# A Lysine Among Acids and Oily Side Chains: A Nanobody on YuzB

One lysine stands out on this face of the target, the UPF0349 protein YuzB from Bacillales. It is the only positively charged residue in a site made mostly of hydrophobic side chains, acids and a short loop. What should a binder place against it, and what belongs around it?

The binder is a nanobody, which meets the target through three loops: CDR1, CDR2 and CDR3. Every structure and every outcome below is a computed prediction, and none comes from a laboratory assay. Residues are numbered sequentially along each chain shown, not by an antibody scheme.

Target sequence: MNPMIEFCVSNLAHGSQEARAILEKDPNLDVLEYGCLSYCGTCMESLFALVNGEVVMGETPAELVENIYTFIEENPMF

Starting nanobody: QVQLVESGGGVVQAGGSLRLSCAASGSSFTIYIMAWYRQAPGNVRRLVAAIGSIYGKTNYEDSVRGRFTISRDNAENTVSLQMNSLKPEDTAIYYCNVQSLDRERRELDDSWGQGTQVTVSS

Computed backbone of the complex, before any changes:
Amino acid sequence: MNPMIEFCVSNLAHGSQEARAILEKDPNLDVLEYGCLSYCGTCMESLFALVNGEVVMGETPAELVENIYTFIEENPMF
Amino acid sequence: QVQLVESGGGVVQAGGSLRLSCAASGSSFTIYIMAWYRQAPGNVRRLVAAIGSIYGKTNYEDSVRGRFTISRDNAENTVSLQMNSLKPEDTAIYYCNVQSLDRERRELDDSWGQGTQVTVSS
């Protein structure tokens, strides 16, 4: 089962697009985007994505990607 | 910075096999995705196969599925493409692509090889 990575459209506009662009090339991941919901107000100061429903943040696209991969390694789906 | 060295291209008869190899080198990088793309004359560069760092899962273009196998060696940072049952339509320049984190610059890196020609004759 592939980890699901969800990006908020508003957060993509604030800078998470570069992270999404890399992750969507990974065949191990299901990458989706959705409109701004309850997270946008809280996360306007950081880049973020949901990884299997859990919020993962980063200050830069590189940090976000690194943190997403670290989260997946530490929280395997079995 | 990641440098990519491709090898293994050449001319082969239809039905034959080739193995492409691409080694990534450089200082202070973490590789997330390794892939092969190809570009036939007059066409755009298109994905052939990709392999991710997590679980080793792969993705293939429909026309090569079952004939091509992508694999990676994490210790050597090398990706290979085993190409079997080659057809004339597989003729193209094949490019290695690596998506990585440059740990010194703390930036994402999208690196491409120079390309290696594969020609499949009837």

The lysine is target Lys25. In the starting model, binder Asp110 forms a salt bridge with it, while binder Gln99 and Ile33 pack against it. Binder Leu108 sits on a hydrophobic patch formed by target Ile22, Pro61, Ala62 and Val65, with Glu18 at its edge. CDR2 covers the target loop around Asn28, where binder Lys57 also hydrogen-bonds to Asn2.

Each trial swaps one or more binder residues in the baseline, the best design so far. A swap is carried forward only if the new design is predicted to bind better.

## The loop around Asn28

Trial 1. True or false: with I54S and N59F, both in CDR2, the binder no longer binds the target as well as the baseline.

Result: True; it is predicted to bind far less well. In the baseline, Ile54 packs on target Asn28, Tyr69 and Ile72, and its backbone hydrogen-bonds to Asn28. Asn59 packs on Pro27. With both swaps, the model finds no placement it can trust, so the new contacts cannot be read. Serine is smaller and more polar than isoleucine, which probably suits Tyr69 and Ile72 poorly, but the share owed to N59F is unknown. The starting design remains the baseline.

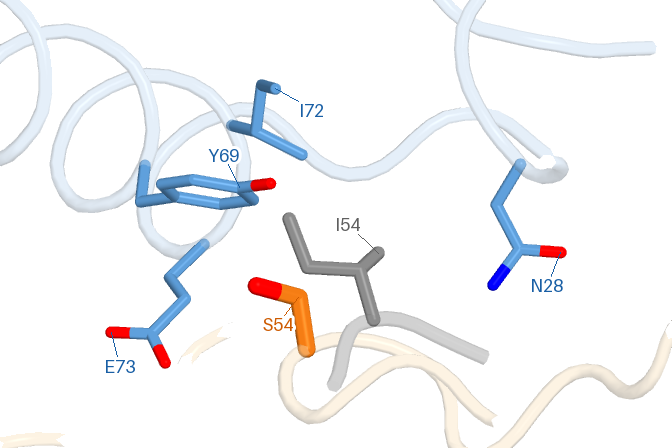
Close-up of I54S, with the old side chain gray, the new one orange, and target residues Asn28, Tyr69, Ile72 and Glu73 blue. Each close-up shows one of several predicted models, with close polar atoms joined by dashes; the description keeps to bonds found in a majority of the models.

Trial 2. Will I33V in CDR1, I54L and Y55W in CDR2, and D109T in CDR3 let the binder engage the target more strongly?

Result: Yes, more strongly, by prediction. Tyr55 packs on target Pro3 and Asn28; Trp55 keeps both, adds Ile72, and gains a backbone hydrogen bond to Asn28. Leu54 holds the packing of Ile54 but loses its backbone bond. Val33 still packs on Lys25 and Asp26 but no longer on Ile22, and residue 109 has no steady contact either way. Tryptophan's larger aromatic surface may help, though the four swaps are not separated. All four join the baseline.

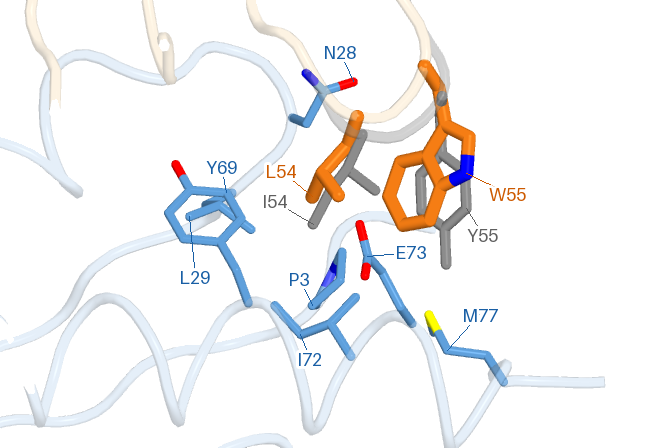
Close-up of I54L and Y55W, with target residues Pro3, Asn28, Leu29, Tyr69, Ile72, Glu73 and Met77.

## Opposite Lys25

Trial 3. Does the Q99D variant, changed in CDR3, represent an improvement in binding to the target?

Result: No; predicted binding is neither better nor worse. Gln99 packs on target Ile22 and Lys25. Asp99 keeps that packing and adds a salt bridge with Lys25, while binder Asn97 gains a hydrogen bond to the same lysine. The negative charge matches Lys25, but binder Asp110 already pairs with it, which may limit what a second acid adds. Gln99 stays in the baseline.

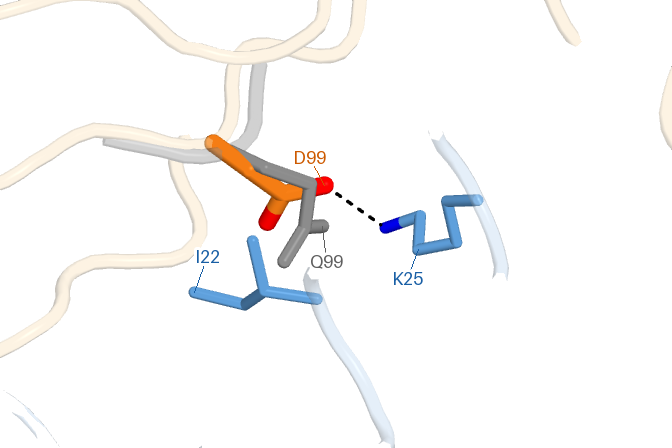
Close-up of Q99D, with target residues Ile22 and Lys25.

Trial 4. True or false: with S53V in CDR2 and Q99E in CDR3, the binder no longer binds the target as well as the baseline.

Result: False; it is now predicted to bind better. Glu99 retains the packing of Gln99 on target Ile22 and Lys25 and adds a salt bridge with Lys25. Residue 53 is at most a marginal neighbor of Asn28, before and after. Elsewhere, the backbone of binder Gly52 gains a hydrogen bond to Asn28, and Leu54 gives up its packing on Ile72. Opposite charge plausibly favors Glu99, but the gain cannot be divided between the two swaps. Both are carried forward.

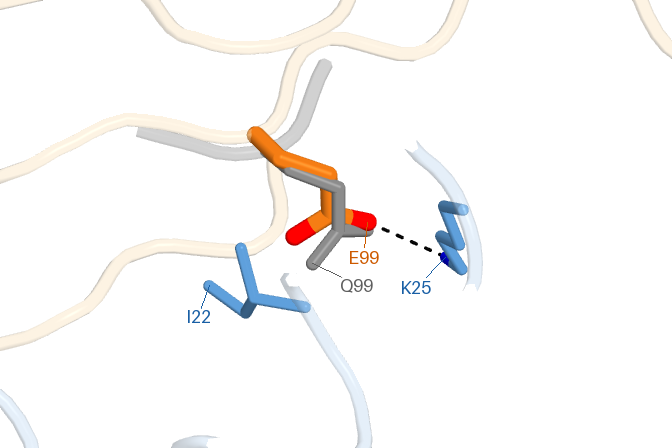
Close-up of Q99E, with target residues Ile22 and Lys25.

## The hydrophobic patch

Trial 5. Will L108H and D110Y, both in CDR3, let the binder engage the target more strongly?

Result: No, far less strongly, by prediction. Leu108 packs on target Glu18, Ile22, Pro61, Ala62 and Val65, and Asp110 makes a salt bridge with Lys25. Once both are replaced, the predicted complex is too uncertain to assign contacts. Histidine is more polar than leucine and tyrosine lacks aspartate's charge, so each plausibly fits its spot less well; which matters more is not shown. The baseline is unchanged.

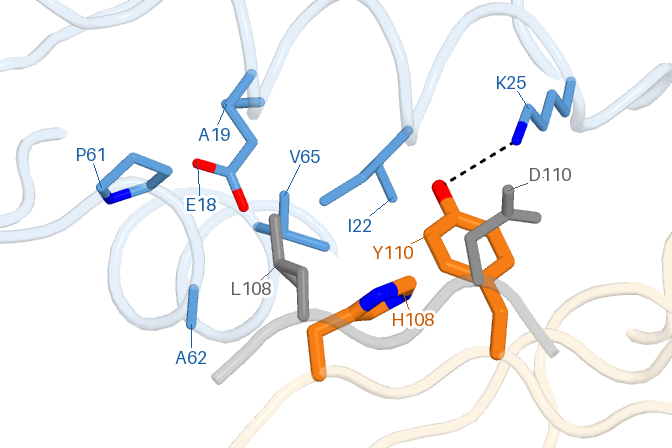
Close-up of L108H and D110Y, with target residues Glu18, Ala19, Ile22, Lys25, Pro61, Ala62 and Val65.

Trial 6. Does the variant with Y32W in CDR1, G52H in CDR2, and E99M and L108K in CDR3 represent an improvement in binding to the target?

Result: No, a large regression is predicted. The baseline has Tyr32 on target Val65 and Tyr69, a backbone bond from Gly52 to Asn28, the Glu99 salt bridge with Lys25, and Leu108 across the hydrophobic patch. The variant yields no dependable binding arrangement. A charged lysine is probably a poor match for that mostly oily patch, but with four swaps at once the blame stays shared. None is kept.

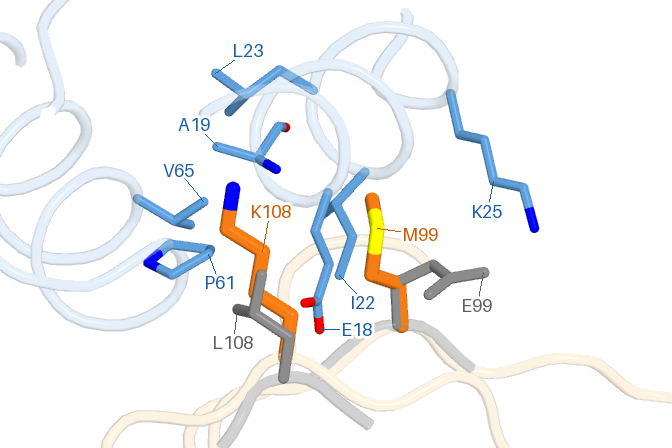
Close-up of L108K and E99M, with the variant laid onto the earlier design's pose and target residues Glu18, Ala19, Ile22, Leu23, Lys25, Pro61 and Val65.

## CDR2, CDR1 and the helix acids

Trial 7. True or false: with V53T and L54R in CDR2, and E107R and T109L in CDR3, the binder no longer binds the target as well as the baseline.

Result: True; it is predicted to bind less well. Leu54 packs on target Asn28, Tyr69 and Glu73. Arg54 keeps Tyr69 and forms salt bridges with Glu66 and Glu73, yet contacts around Asn28 disappear: the backbone bonds of Gly52 and Trp55, and Trp55's packing on Pro3. Tyr32 and Asn97 gain hydrogen bonds to Glu66 and Lys25. Residues 53, 107 and 109 have marginal contacts at most. The new charge pairs may not repay the losses. The baseline stands.

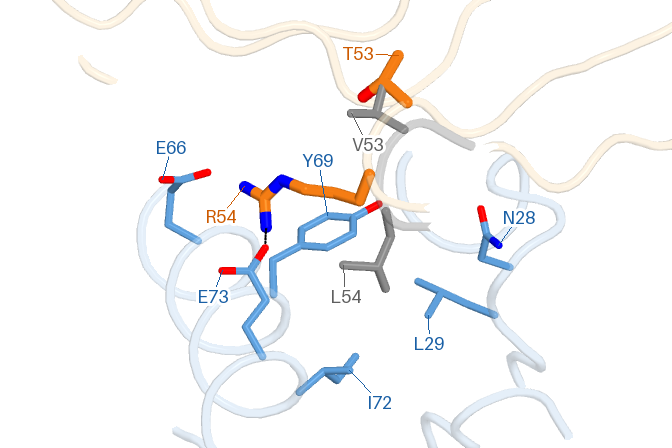
Close-up of L54R and V53T, with target residues Asn28, Leu29, Glu66, Tyr69, Ile72 and Glu73.

Trial 8. Will M34L in CDR1 let the binder engage the target more strongly?

Result: Yes, more strongly, by prediction. Neither Met34 nor Leu34 has a steady contact with the target. The recorded change is elsewhere: binder Arg106, in CDR3, gains a salt bridge with target Glu66. That pairing of opposite charges is favorable, but how a swap at 34 would bring it about is not explained by the contacts. As the only swap, M34L does own this predicted gain, and it joins the baseline.

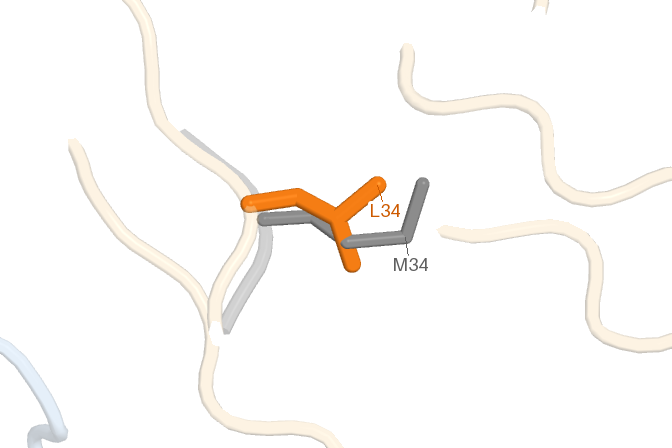
Close-up of M34L, with no target residue close enough to be drawn.

## CDR3 and the shorter loops

Trial 9. Does the variant with N97Y and L108W, both in CDR3, represent an improvement in binding to the target?

Result: No, a large regression is predicted. Asn97 only grazes target Lys25, while Leu108 covers the hydrophobic patch from Glu18 to Val65. With both swaps, no reliable pose emerges. Tryptophan is hydrophobic too, but it is much bulkier than leucine and may not fit the same space. The pair does not reveal how much N97Y contributes. Asn97 and Leu108 remain.

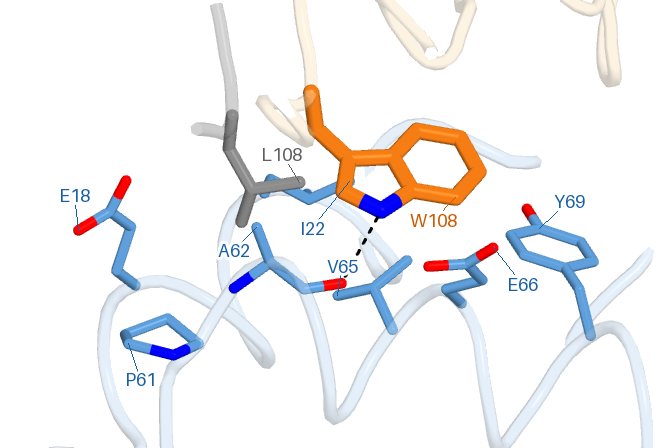
Close-up of L108W, with target residues Glu18, Ile22, Pro61, Ala62, Val65, Glu66 and Tyr69.

Trial 10. True or false: with V33I and L34M in CDR1, L54R in CDR2, and E107T in CDR3, the binder no longer binds the target as well as the baseline.

Result: True; it is predicted to bind far less well. Ile33 adds target Ile22 to Val33's contacts with Lys25 and Asp26. Arg54 gains a salt bridge with Glu73 and keeps Tyr69, but Leu54's packing on Asn28 goes. So do Gly52's backbone bond to Asn28, Ala50's packing on Pro27 and Trp55's on Pro3. Residue 34 still touches nothing, and 107 barely meets Ala62. Again, an added charge pair may not offset lost loop contacts, though the swaps are not isolated. All four are dropped.

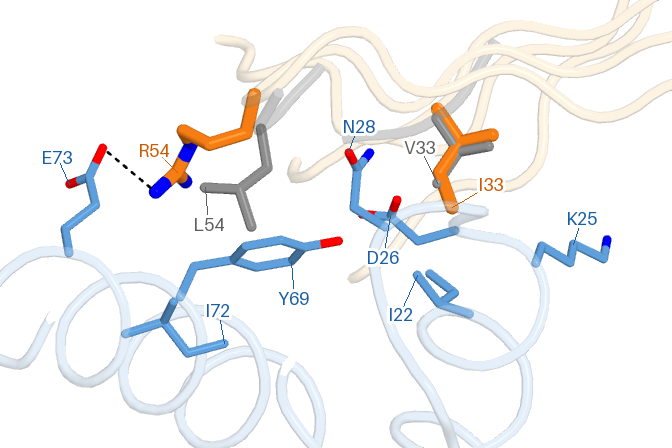
Close-up of L54R and V33I, with target residues Ile22, Lys25, Asp26, Asn28, Tyr69, Ile72 and Glu73.

Trial 11. Will V33P in CDR1, G52I and L54P in CDR2, and R103L in CDR3 let the binder engage the target more strongly?

Result: No, far less strongly, by prediction. The baseline places Val33 on target Lys25 and Asp26, Leu54 on Asn28, Tyr69 and Glu73, and Gly52's backbone bond at Asn28; Arg103 is only near Glu66. The variant's position on the target is left unresolved. Proline is rigid, so two of them may disturb the loops, but no single swap can be singled out. The baseline holds.

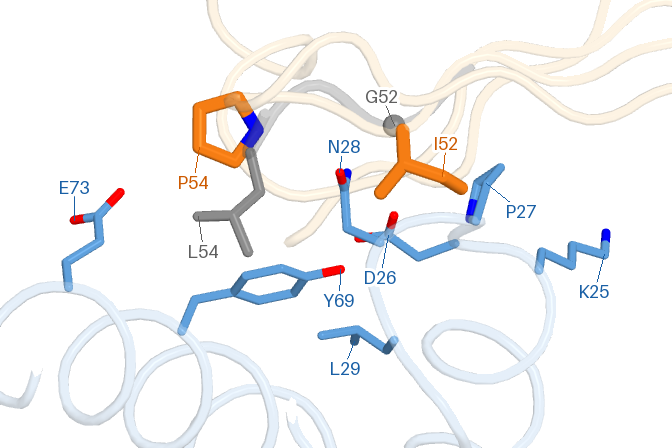
Close-up of L54P and G52I, with the variant laid onto the earlier design's pose and target residues Lys25, Asp26, Pro27, Asn28, Leu29, Tyr69 and Glu73.

Trial 12. Does the variant with V33L in CDR1, G52F and G56L in CDR2, and R106K in CDR3 represent an improvement in binding to the target?

Result: No, a large regression is predicted. Val33 packs on target Lys25 and Asp26, Gly52 bonds to Asn28 through its backbone, Gly56 lies at the margin of Asn28, and Arg106 pairs with Glu66. None of these contacts can be followed into the variant, whose pose is not trustworthy. Two glycines become large side chains, which may crowd the Asn28 loop; the effect of each swap remains open. Nothing is carried forward.

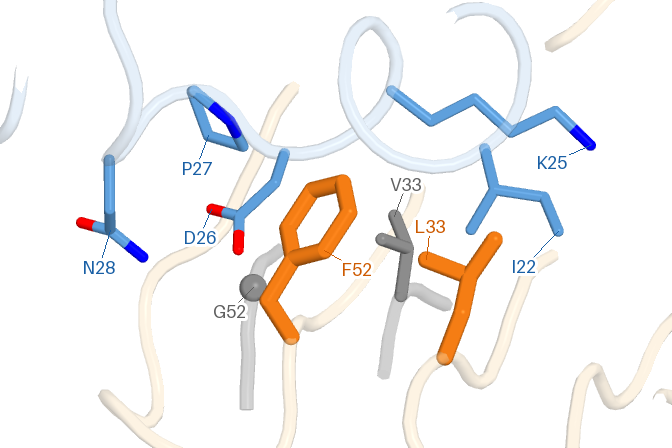
Close-up of G52F and V33L, with target residues Ile22, Lys25, Asp26, Pro27 and Asn28.

## The patch and the lysine, revisited

Trial 13. True or false: with L101Y and L108W, both in CDR3, the binder no longer binds the target as well as the baseline.

Result: True; it is predicted to bind less well. Tyr101 keeps Leu101's packing on target Ala62 and Glu66. Trp108 holds Ile22, Ala62 and Val65 and reaches Tyr69, but leaves Glu18 and Pro61. Around them, Arg106 trades its salt bridge with Glu66 for one with Glu63, Glu99 stops packing on Ile22, and Tyr32 exchanges Val65 packing for a hydrogen bond to Glu66. Tryptophan's bulk may force this rearrangement, though L101Y could share in it. Both leucines stay.

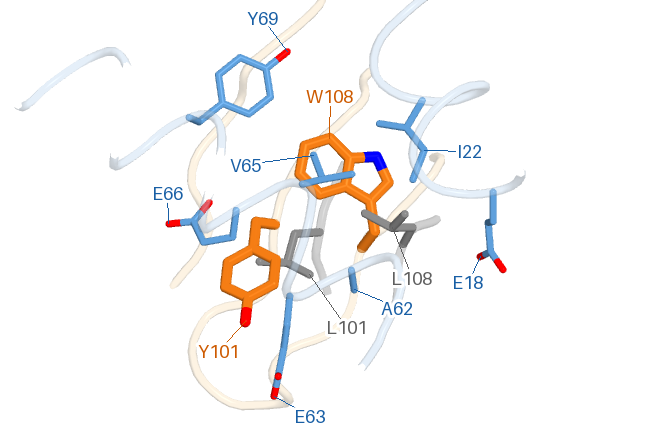
Close-up of L108W and L101Y, with target residues Glu18, Ile22, Ala62, Glu63, Val65, Glu66 and Tyr69.

Trial 14. Will G52Y in CDR2 and L108A in CDR3 let the binder engage the target more strongly?

Result: No, far less strongly, by prediction. Gly52 supplies a backbone bond to target Asn28, and Leu108 spans Glu18, Ile22, Pro61, Ala62 and Val65. With the pair swapped, the model cannot settle the complex. Alanine is hydrophobic but small, so it probably covers less of the patch; tyrosine at 52 may add to the trouble. The baseline does not move.

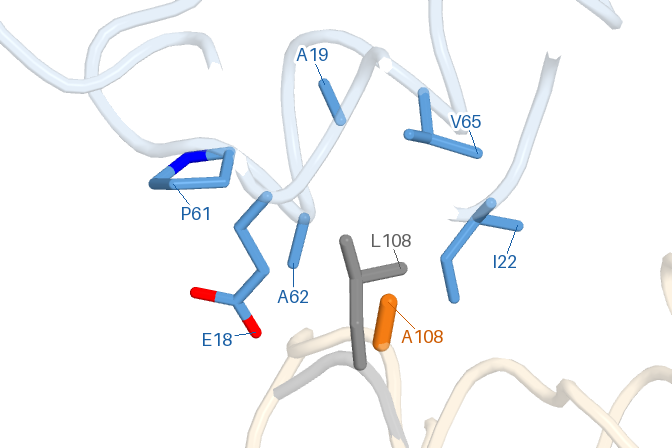
Close-up of L108A, with the variant laid onto the earlier design's pose and target residues Glu18, Ala19, Ile22, Pro61, Ala62 and Val65.

Trial 15. Does the variant with N97Y and E99M, both in CDR3, represent an improvement in binding to the target?

Result: No, a large regression is predicted. Tyr97 now packs on target Lys25, which Asn97 only brushes. Met99 still packs on Ile22 but loses both the packing and the salt bridge that Glu99 has with Lys25. In CDR2, Leu54 gains Ile72, while Gly52 and Trp55 lose their backbone bonds to Asn28. Methionine has no charge to pair with lysine, a likely part of the loss, but N97Y is not excluded. Neither swap is kept.

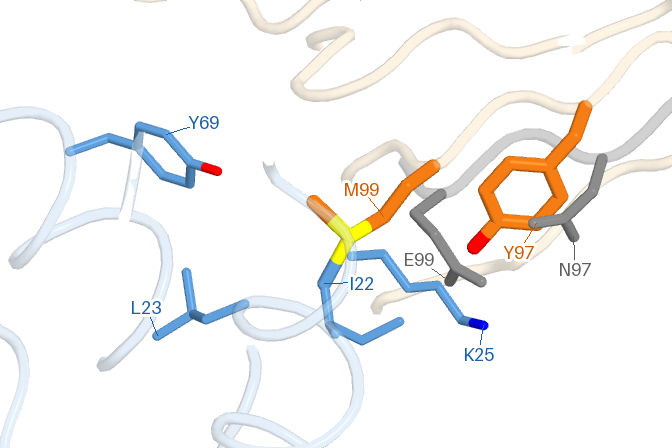
Close-up of E99M and N97Y, with target residues Ile22, Leu23, Lys25 and Tyr69.

Trial 16. True or false: with E99D in CDR3, the binder no longer binds the target as well as the baseline.

Result: False; it is predicted to bind just as well. Asp99 and Glu99 both pack on target Ile22 and Lys25, and both form the salt bridge with Lys25. The two share a negative charge and differ only slightly in length, which probably explains the tie. Glu99 stays.

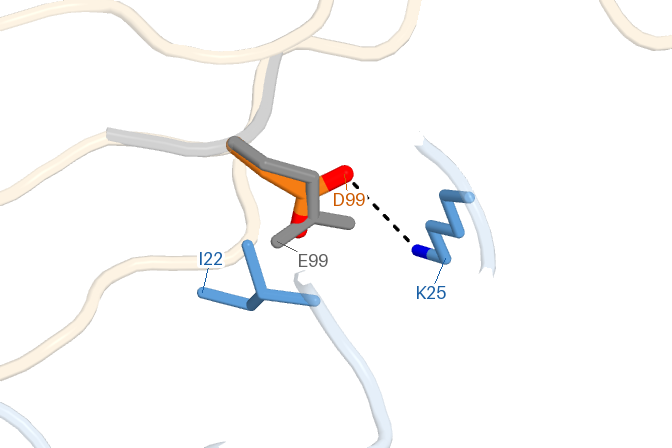
Close-up of E99D, with target residues Ile22 and Lys25.

## What this target wants from a binder

The overall best is the baseline set by M34L. It carries I33V, M34L, S53V, I54L, Y55W, Q99E and D109T, and is predicted to bind far better than the starting design.

Best design: QVQLVESGGGVVQAGGSLRLSCAASGSSFTIYVLAWYRQAPGNVRRLVAAIGVLWGKTNYEDSVRGRFTISRDNAENTVSLQMNSLKPEDTAIYYCNVESLDRERRELTDSWGQGTQVTVSS

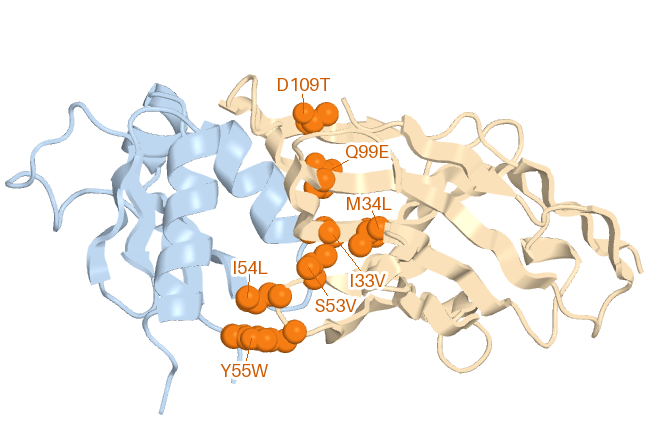
The whole final complex, with the target pale blue, the binder pale orange, and the side chains that differ from the start shown as orange spheres.

The predictions favor a leucine at binder position 108, over target Ile22, Pro61, Ala62 and Val65. Histidine, lysine, tryptophan and alanine there all appear in weaker designs, always with other swaps, so the preference is consistent but not isolated.

Facing Lys25, they favor acids at 99 and 110. At 99, glutamate and aspartate are equivalent, and aspartate is no better than glutamine in an earlier baseline, so the charge alone promises little. Methionine there appears only in much weaker designs, and Asp110 is tested only alongside L108H.

Around Asn28, they favor glycine at 52, whose backbone makes the bond; histidine, isoleucine, phenylalanine and tyrosine all accompany large losses. Leucine suits 54, while serine, proline and arginine do not appear in any improved design, even when arginine finds an acid. Tryptophan at 55 and valine at 33 belong to a favorable group, without separate proof. Lys57, which reaches Asn2 and Asn28, is never varied.

Leucine at 34 is favored over methionine on its own evidence, though it touches no target residue. The cautions, then, are to avoid polar, charged or poorly sized side chains on the hydrophobic patch, bulk at 52, and new salt bridges bought with contacts around Asn28.